Interviewer: The target is a multi-sensor hybrid histidine kinase from Cyclobacteriaceae: MDQGQKKLYNLVNLEEISGGSQEFINEMIKLFISQAEITIDGFNQAINKKDFATIRDLAHQIKPSIDNIKITTLMPIIREVERLAETEGTSENLALNIDTVNSELEIVIQQLQMELN

The starting antibody Fv, numbered sequentially along each chain, is: VH: DVQLQESGPSLVKPSQTLSLTCSVTGDSDTPTFNSWIRKFPGNRLEYMGYVALDNPFIYNPSLKSRISITRDTSKNQYYLDLNSVTTEDTATYYCANKRINYWGQGTLVTVSA VL: DIVLTQSPATLSVTPGNSVSLSCRASQSVKSRLHWYQQKSHESPRLLIKYAARRESGIPSRFSGSGSGTDFTLSINSVETEDFGMYFCQQTRDWKYTFGGGTKLEIK

Predicted structure:
């Protein structure tokens, strides 16, 4: 595995946009955590209901946020969730990719919560 | 499937350091995160913390400066050190993978004089 | 800390009957509540993730429900291999916690 990264994200883009304001960075972190939690909850509820349109929409909506904090390992997986939900929703691969997204987001949330302390 | 195996001493004296190793093998995976959980007599489970690709790690605050979780990238091994143990640290110690869906078999560590 | 309170502590059931196990959180964990089974002399096994999703390979007689603070694990038509300990776990807070467990035993 070629993962030399210490965290699953980096905050360089937020630091540049904020002009170094820690208050702004913290607020953006809180917003990302909220969106990630909504996405996790939405995926797990929607997959049980076979509501593939909701899965596709949630995956689509979080992509800009994933890019903003550079969760580079997650971007191809979230794109695959979006694609599978659109065309192959009953595939066992959709559920497996959702499991991977859940796991990655859980770790990101945990690491981001430590930033706020 | 991922397989995890704990190893280390089964008996440790109070005030010493408890040192355990988690060896990880699997179909196609090199582990990047490893968690430690312990089960006390009476069936109480405690999440101890995890190691990521880098030090430092996220630890349960109740263990504060007593705990160190490290890894050897060349051996696919993860290490738990718990300093200054007391009889209250007697437990079965488990390592687990990133998703906490694969657990090792557990190793009972007794802390006794 | 988020405290998870499981009830009952022990549940006796005749095989073939159905049971429900409760887990109550001291504050909302949304859907980030998971259920584990541990049989005698075995390691814990993940049964239900995110309140209601069965882990791959788990029989359909196991189901989970709930959100927020109140969660239920249901086992329809209990089989003899189901006896053992059941634990809930939350991952909403970075300091993960487990419930105290429910022992499912033969009546």
């Amino acid at each position: 595995m070629d993962q030399g990264q210490k965290k699953l994200y980096n905050l360089v883009n937020l630091e540049e946009i904020s002009g170094g304001s820690q208050e702004f960075i913290n607020e953006m972190i809180k917003l990302f955590i909220s969106q990630a939690e909504i996405t996790i909850d939405g995926f797990n509820q929607a997959i049980n209901k076979k509501d593939f349109a909701t899965i596709r929409d949630l995956a689509h909506q979080i992509k800009p946020s994933i890019d903003n904090i550079k969760i580079t390992t997650l971007m191809p997986i979230i794109r695959e969730v979006e694609r599978l939900a659109e065309t192959e929703g009953t595939s066992e691969n959709l559920a497996l990719n959702i499991d991977t997204v859940n796991s990655e987001l859980e770790i990101v949330i945990q690491q981001l919560q430590m930033e706020l302390n | 499937d991922v397989q995890l195996q704990e190893s280390g001493p089964s008996l440790v004296k109070p005030s010493q350091t408890l040192s355990l190793t988690c060896s990880v093998t699997g179909d196609s995976d090199t582990p990047t995160f490893n968690s430690w959980i312990r089960k006390f007599p009476g069936n109480r489970l405690e999440y101890m913390g995890y190691v990521a690709l880098d030090n430092p790690f996220i630890y349960n605050p109740s263990l504060k400066s007593r705990i160190s979780i490290t890894r050897d990238t060349s051996k696919n091994q993860y290490y738990l050190d718990l300093n200054s143990v007391t009889t209250e640290d007697t437990a079965t110690y488990y390592c687990a993978n990133k998703r906490i869906n694969y657990w090792g078999q557990g190793t009972l560590v007794t802390v006794s004089a | 800390d988020i405290v998870l309170t499981q009830s009952p502590a022990t549940l006796s059931v005749t095989p073939g009957n159905s049971v429900s196990l409760s887990c109550r959180a001291s504050q909302s964990v949304k859907s980030r509540l998971h259920w584990y089974q541990q049989k005698s002399h075995e390691s814990p096994r993940l049964l239900i993730k995110y309140a209601a999703r069965r882990e791959s390979g788990i029989p359909s007689r196991f189901s989970g429900s709930g959100s927020g603070t109140d969660f239920t694990l249901s086992i329809n038509s209990v089989e003899t291999e189901d006896f053992g300990m059941y634990f809930c776990q939350q991952t909403r807070d970075w300091k993960y916690t487990f419930g105290g467990g429910t022992k499912l035993e033969i009546k």

Designer: All structures and binding effects here are predictions, not experimental findings.

Interviewer: Step 1 is heavy F33->A/L53->E/I58->F with light W94->L. Heavy F33 touches target I107, heavy I58 target M114, and light W94 target Q110 and M114; heavy L53 has no steady partner. What is the expected effect?

Designer: Diminished binding. The pose shifts, and of the new residues only light L94 keeps a contact, with target Q110. Lost hydrophobic packing may be responsible.

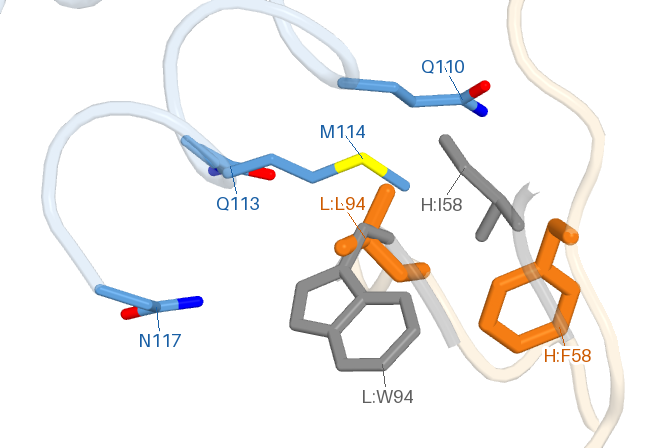
Light W94->L and heavy I58->F near target Q110 and M114, with old side chains gray, new ones orange and target residues blue. The close-ups each come from a single predicted structure, whose polar contacts are dashed; the text follows the consensus of the predictions, so the two can differ.

Interviewer: Step 2 is light S31->H/R32->Y. The serine hydrogen-bonds to target D41, and the arginine forms salt bridges with target E37 and E106. Keep, cut or indifferent?

Designer: Cut; predicted binding worsens greatly. No reliable pose emerges, so I can only infer that this acidic patch prefers the charge and small hydroxyl to rings.

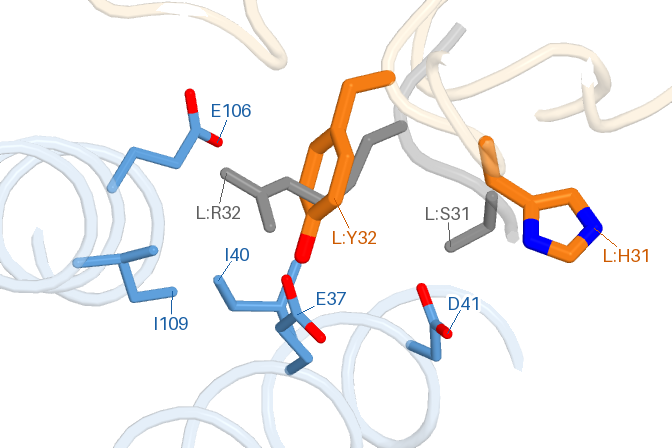
Light S31->H/R32->Y near target E37, D41 and E106.

Interviewer: Step 3 is heavy I58->M/R99->G. The isoleucine touches target M114; the arginine pairs with target D99 and touches target S103. How is binding affected?

Designer: Negatively, in the prediction. Methionine only grazes target M114, the pose shifts, and heavy K98 loses target E104. Glycine cannot replace arginine's salt bridge, which probably contributes.

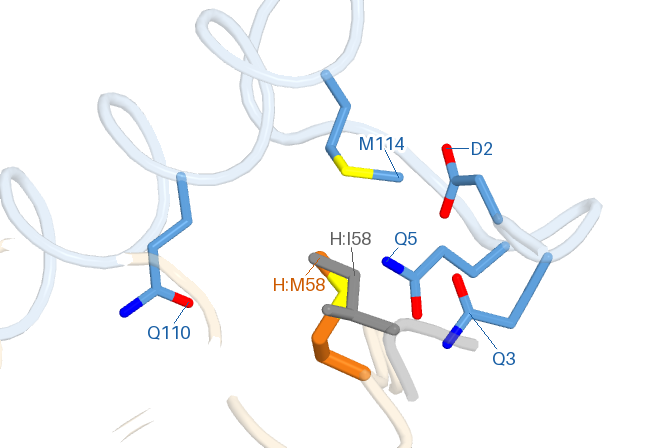
Heavy I58->M near target Q110 and M114.

Interviewer: Step 4, heavy L53->Y/I58->M, replaces the unengaged leucine and the same isoleucine on target M114. Gain, loss or neutral?

Designer: Neutral, as modelled. Tyrosine reaches target L8 and methionine lies against target Q110 and M114, without evident benefit. The start remains the working design.

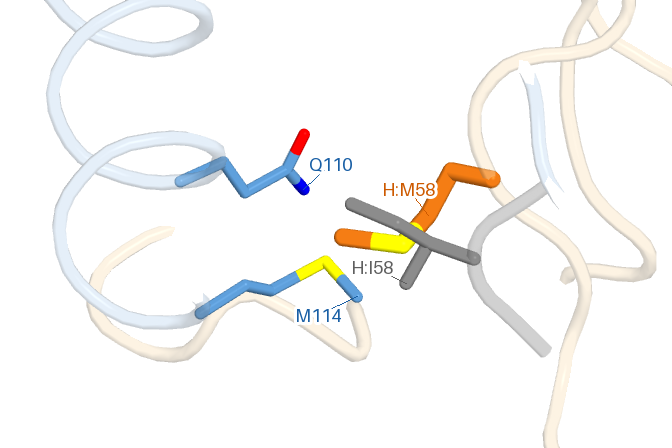
Heavy I58->M beside target Q110 and M114.

Interviewer: Step 5 is heavy D54->W with light W94->I. The aspartate pairs with target K6, and the tryptophan covers target Q110 and M114. Would this raise or lower binding?

Designer: Lower it sharply, the prediction says, leaving no trustworthy pose. Losing both a salt bridge and a broad aromatic surface could explain that.

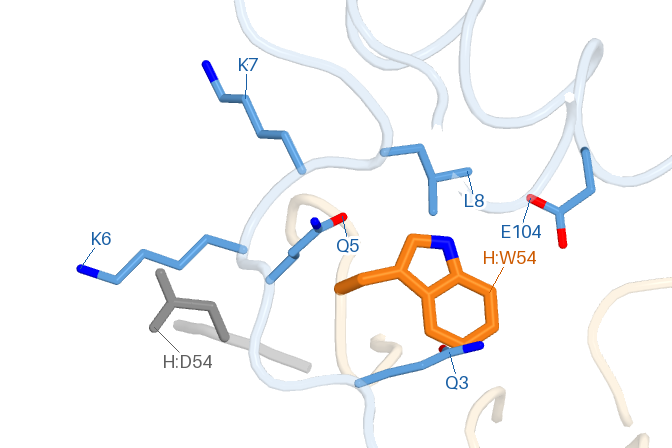
Heavy D54->W, laid onto the earlier pose, near target K6 and L8.

Interviewer: Step 6 is heavy Y50->I/L53->F. The tyrosine brushes target I107, Q110 and Q111, while the leucine holds nothing steadily. What should we expect?

Designer: Weaker predicted binding. Neither replacement engages firmly. Contacts appear elsewhere, but light Y96 loses its hydrogen bond to target Q110, so heavy Y50 may support its neighbors.

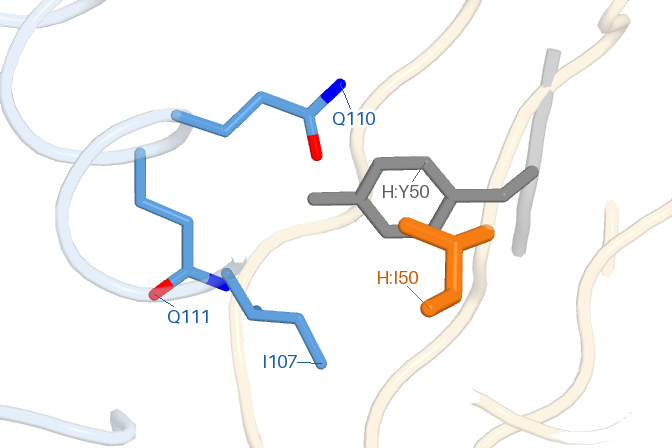
Heavy Y50->I near target I107, Q110 and Q111.

Interviewer: Step 7 is heavy A52->Y with light K30->R. The alanine has no stable contact; the lysine pairs with target E37. Your call?

Designer: Keep; predicted binding improves, and both enter the working design. In a shifted pose, tyrosine rests on target L8 and I107 and hydrogen-bonds to target E104. Arginine lies along target E37 and forms a salt bridge with target D41. The ring plausibly fills unused space while arginine spans the acids, though their contributions cannot be separated.

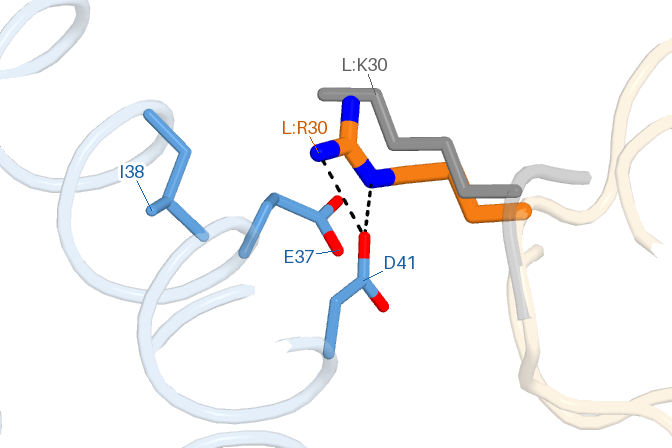
Light K30->R near target E37 and D41.

Interviewer: Step 8 is heavy F33->Y/Y50->S with light R53->H/Y96->M. Both heavy residues touch target I107, and heavy Y50 bonds to target Q110, which light Y96 skims. Light R53 engages target N44, I47 and D99. How does binding respond?

Designer: Very negatively, as computed, with no dependable pose. Histidine lacks arginine's reach and steady charge, and serine removes a ring, but no single cause is isolated.

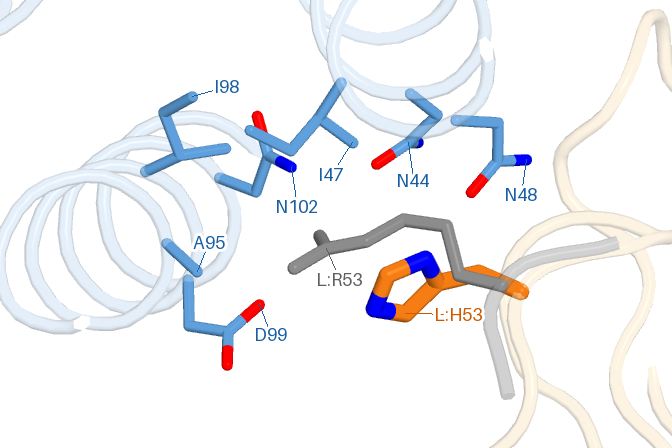
Light R53->H near target N44, I47 and D99.

Interviewer: Step 9 is heavy F33->R with light T91->S. The phenylalanine sits on target I107; the threonine grazes target E106. How would you label it?

Designer: Neutral for predicted binding, so neither is kept. Serine still grazes, while arginine's new salt bridge to target E104 perhaps offsets the lost packing.

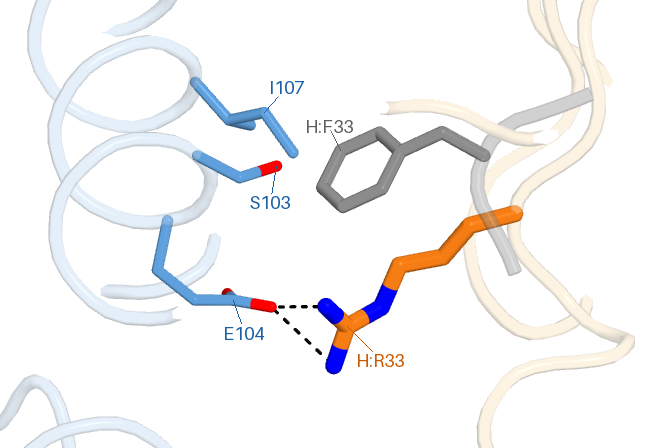
Heavy F33->R near target E104 and I107.

Interviewer: Step 10 is light Y50->P/T91->R. The tyrosine nestles among target I40, N44, N102 and E106, hydrogen-bonding to the last, which the threonine skims. Higher or lower binding?

Designer: Much lower, by prediction. Both replacements scarcely reach the target, the pose moves, and light S31 loses its bond to target D41. Proline offers neither aromatic surface nor hydroxyl, probably removing an anchor.

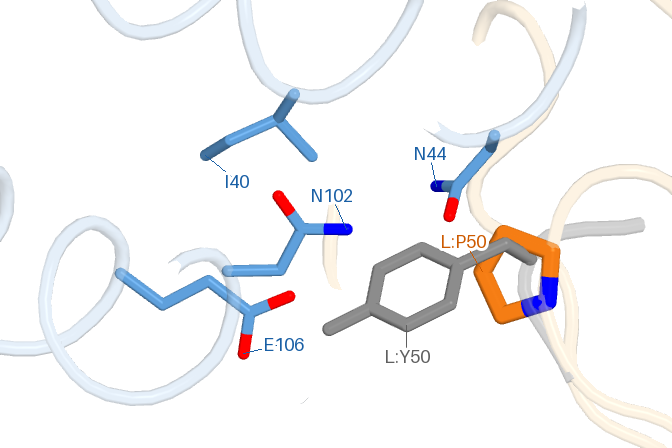
Light Y50->P near target I40, N44, N102 and E106.

Interviewer: Step 11 is heavy N55->A with light R32->K. The asparagine touches target K6; the arginine pairs with target E37 and lies against target I40 and E106. The expected effect?

Designer: Greatly diminished binding. Both replacements retain those interactions, so the contacts don't explain it.

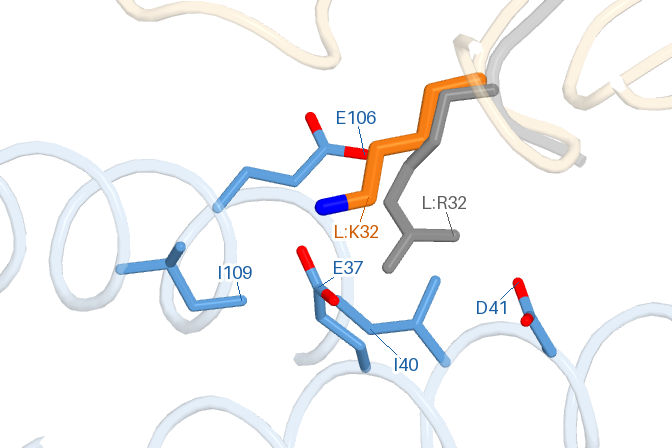
Light R32->K near target E37, I40 and E106.

Interviewer: Step 12 is heavy N55->E with light W94->F, whose current residues touch target K6 and Q110 respectively. Keep or cut?

Designer: Keep both; modelled binding improves. Those contacts persist, and glutamate adds a hydrogen bond to the backbone of target K6. That may steady the target's loop, although the smaller ring could also help.

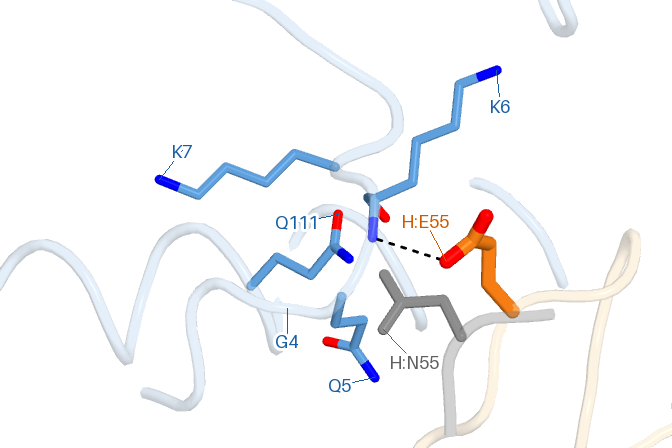
Heavy N55->E near target Q5, K6 and K7.

Interviewer: Step 13 is light A52->S/T91->S. The alanine's backbone bonds to target N48; the threonine brushes target E106 and Q110. How is binding affected?

Designer: Negatively, in the model, although the serines hydrogen-bond to target N48 and E106 respectively. Light E55 now sits near target D99, and repulsion may outweigh those bonds.

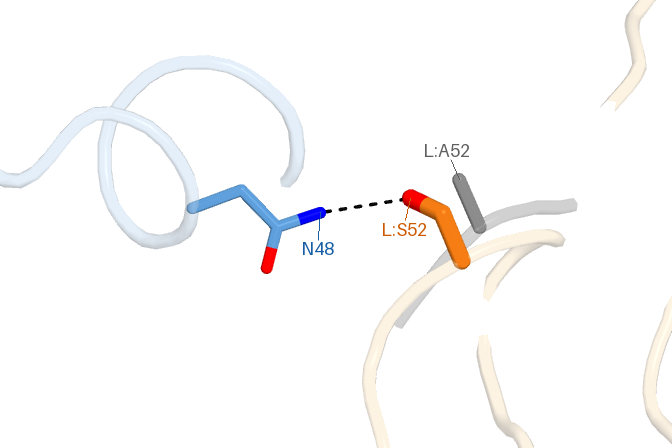
Light A52->S beside target N48.

Interviewer: Step 14 combines heavy F33->R with light A52->S, at the contacts with target I107 and N48 respectively. Gain, loss or neutral?

Designer: Predicted neutral, so the working design stands. Arginine hydrogen-bonds to target S103, and serine holds target N48 through backbone and side chain. These bonds may merely repay the lost packing.

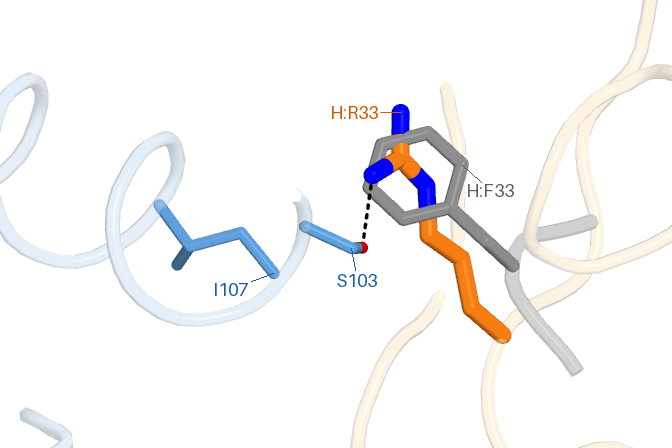
Heavy F33->R near target S103 and I107.

Interviewer: Step 15 is heavy L53->V/E55->Q with light K49->L/Y96->N. Heavy L53 skims target L8 and T73, and heavy E55 bonds to target K6. Light K49, in the framework, pairs with target D99; light Y96 bonds to target Q110. Does binding rise or fall?

Designer: It is predicted to fall steeply. The replacements make glancing contacts at most, so the lost salt bridge and hydrogen bonds are likely causes.

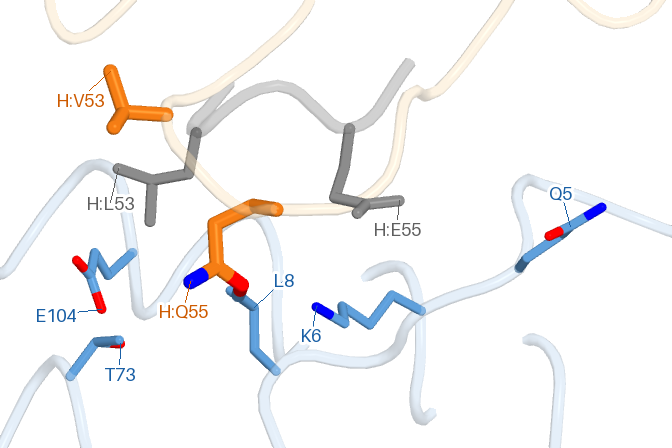
Heavy L53->V/E55->Q near target K6, L8 and T73.

Interviewer: Step 16 is heavy P56->V/I58->L with light A52->S/D93->S. The proline and alanine backbones bond to target Q5 and N48 respectively. The isoleucine now lacks a steady partner, and the aspartate grazes target Q110. What is expected?

Designer: Enhanced binding, so all four substitutions carry forward. Valine meets target L8, leucine meets target Q110, and light S52 adds a bond to target N48. Light S93 has no lasting contact, and heavy E55 loses its side-chain bond to target K6. Better packing may explain the gain, since light A52->S brought none in earlier combinations.

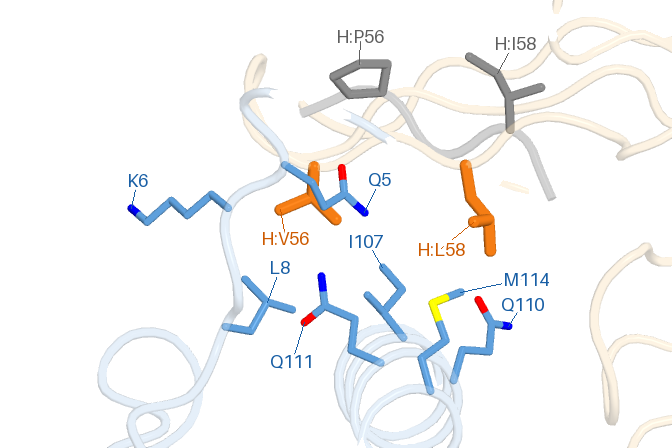
Heavy P56->V/I58->L near target L8 and Q110, with the old binder laid onto the new pose.

Interviewer: Step 17 is heavy V56->I/R99->G with light R30->S/Y96->L. Heavy V56 touches target L8, and light R30 pairs with target E37 and D41. Heavy R99 and light Y96 just brush target S103 and Q110 respectively. Your call?

Designer: Cut; computed binding is far worse. Isoleucine touches target K6 and L8, but the other replacements hardly engage, and light R32 and Y50 lose some packing. Removing the salt bridges is a plausible cause.

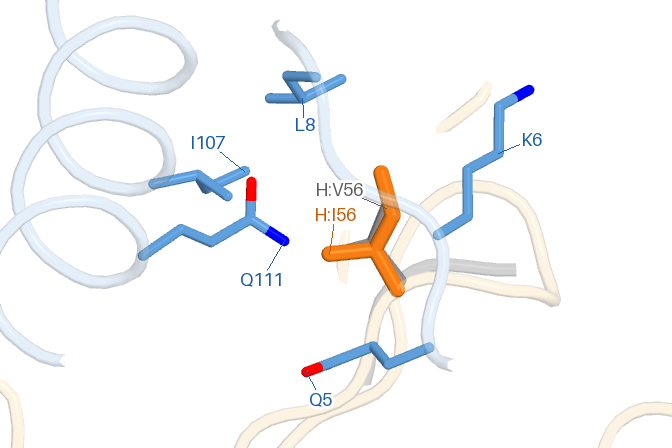
Heavy V56->I near target K6 and L8.

Interviewer: Which design is best overall?

Designer: The one from step 16, predicted to bind far better than the start, with a confidently modelled interface. It carries heavy A52->Y/N55->E/P56->V/I58->L and light K30->R/A52->S/D93->S/W94->F: VH: DVQLQESGPSLVKPSQTLSLTCSVTGDSDTPTFNSWIRKFPGNRLEYMGYVYLDEVFLYNPSLKSRISITRDTSKNQYYLDLNSVTTEDTATYYCANKRINYWGQGTLVTVSA VL: DIVLTQSPATLSVTPGNSVSLSCRASQSVRSRLHWYQQKSHESPRLLIKYASRRESGIPSRFSGSGSGTDFTLSINSVETEDFGMYFCQQTRSFKYTFGGGTKLEIK

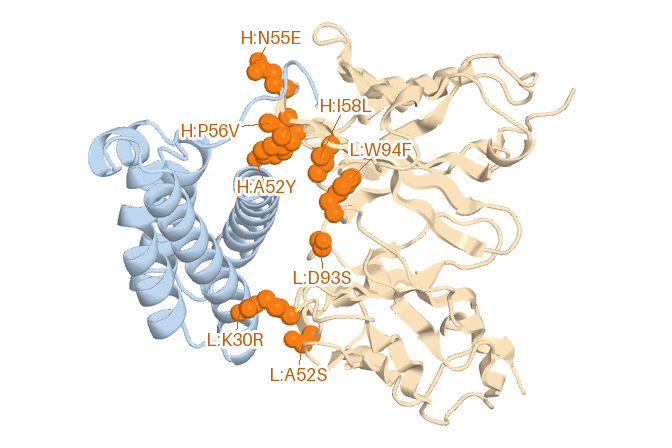
The final complex, with the target pale blue, the binder pale orange and changed side chains as orange spheres.

Interviewer: What does this target want from a binder?

Designer: The predictions favor positive charge facing its acidic helices: arginines at light 30, 32 and 92 around target E37 and D41, and light K49 and R53 at target D99. Between them, light Y50 supplies a ring and hydroxyl, while small serines at light 31 and 52 bond to target D41 and N48.

On the heavy chain, they favor aromatics at 33, 50 and 52 around target I107, though arginine seems tolerated at 33. Heavy E55 suits target K6, and aliphatic heavy V56 and L58 cover target L8 and Q110.

They disfavor stripping those charges or the tyrosines, and extra hydrogen bonds alone promise nothing. Even light R32->K belongs to a large predicted loss. Because the substitutions come in groups, each position's preference remains an inference.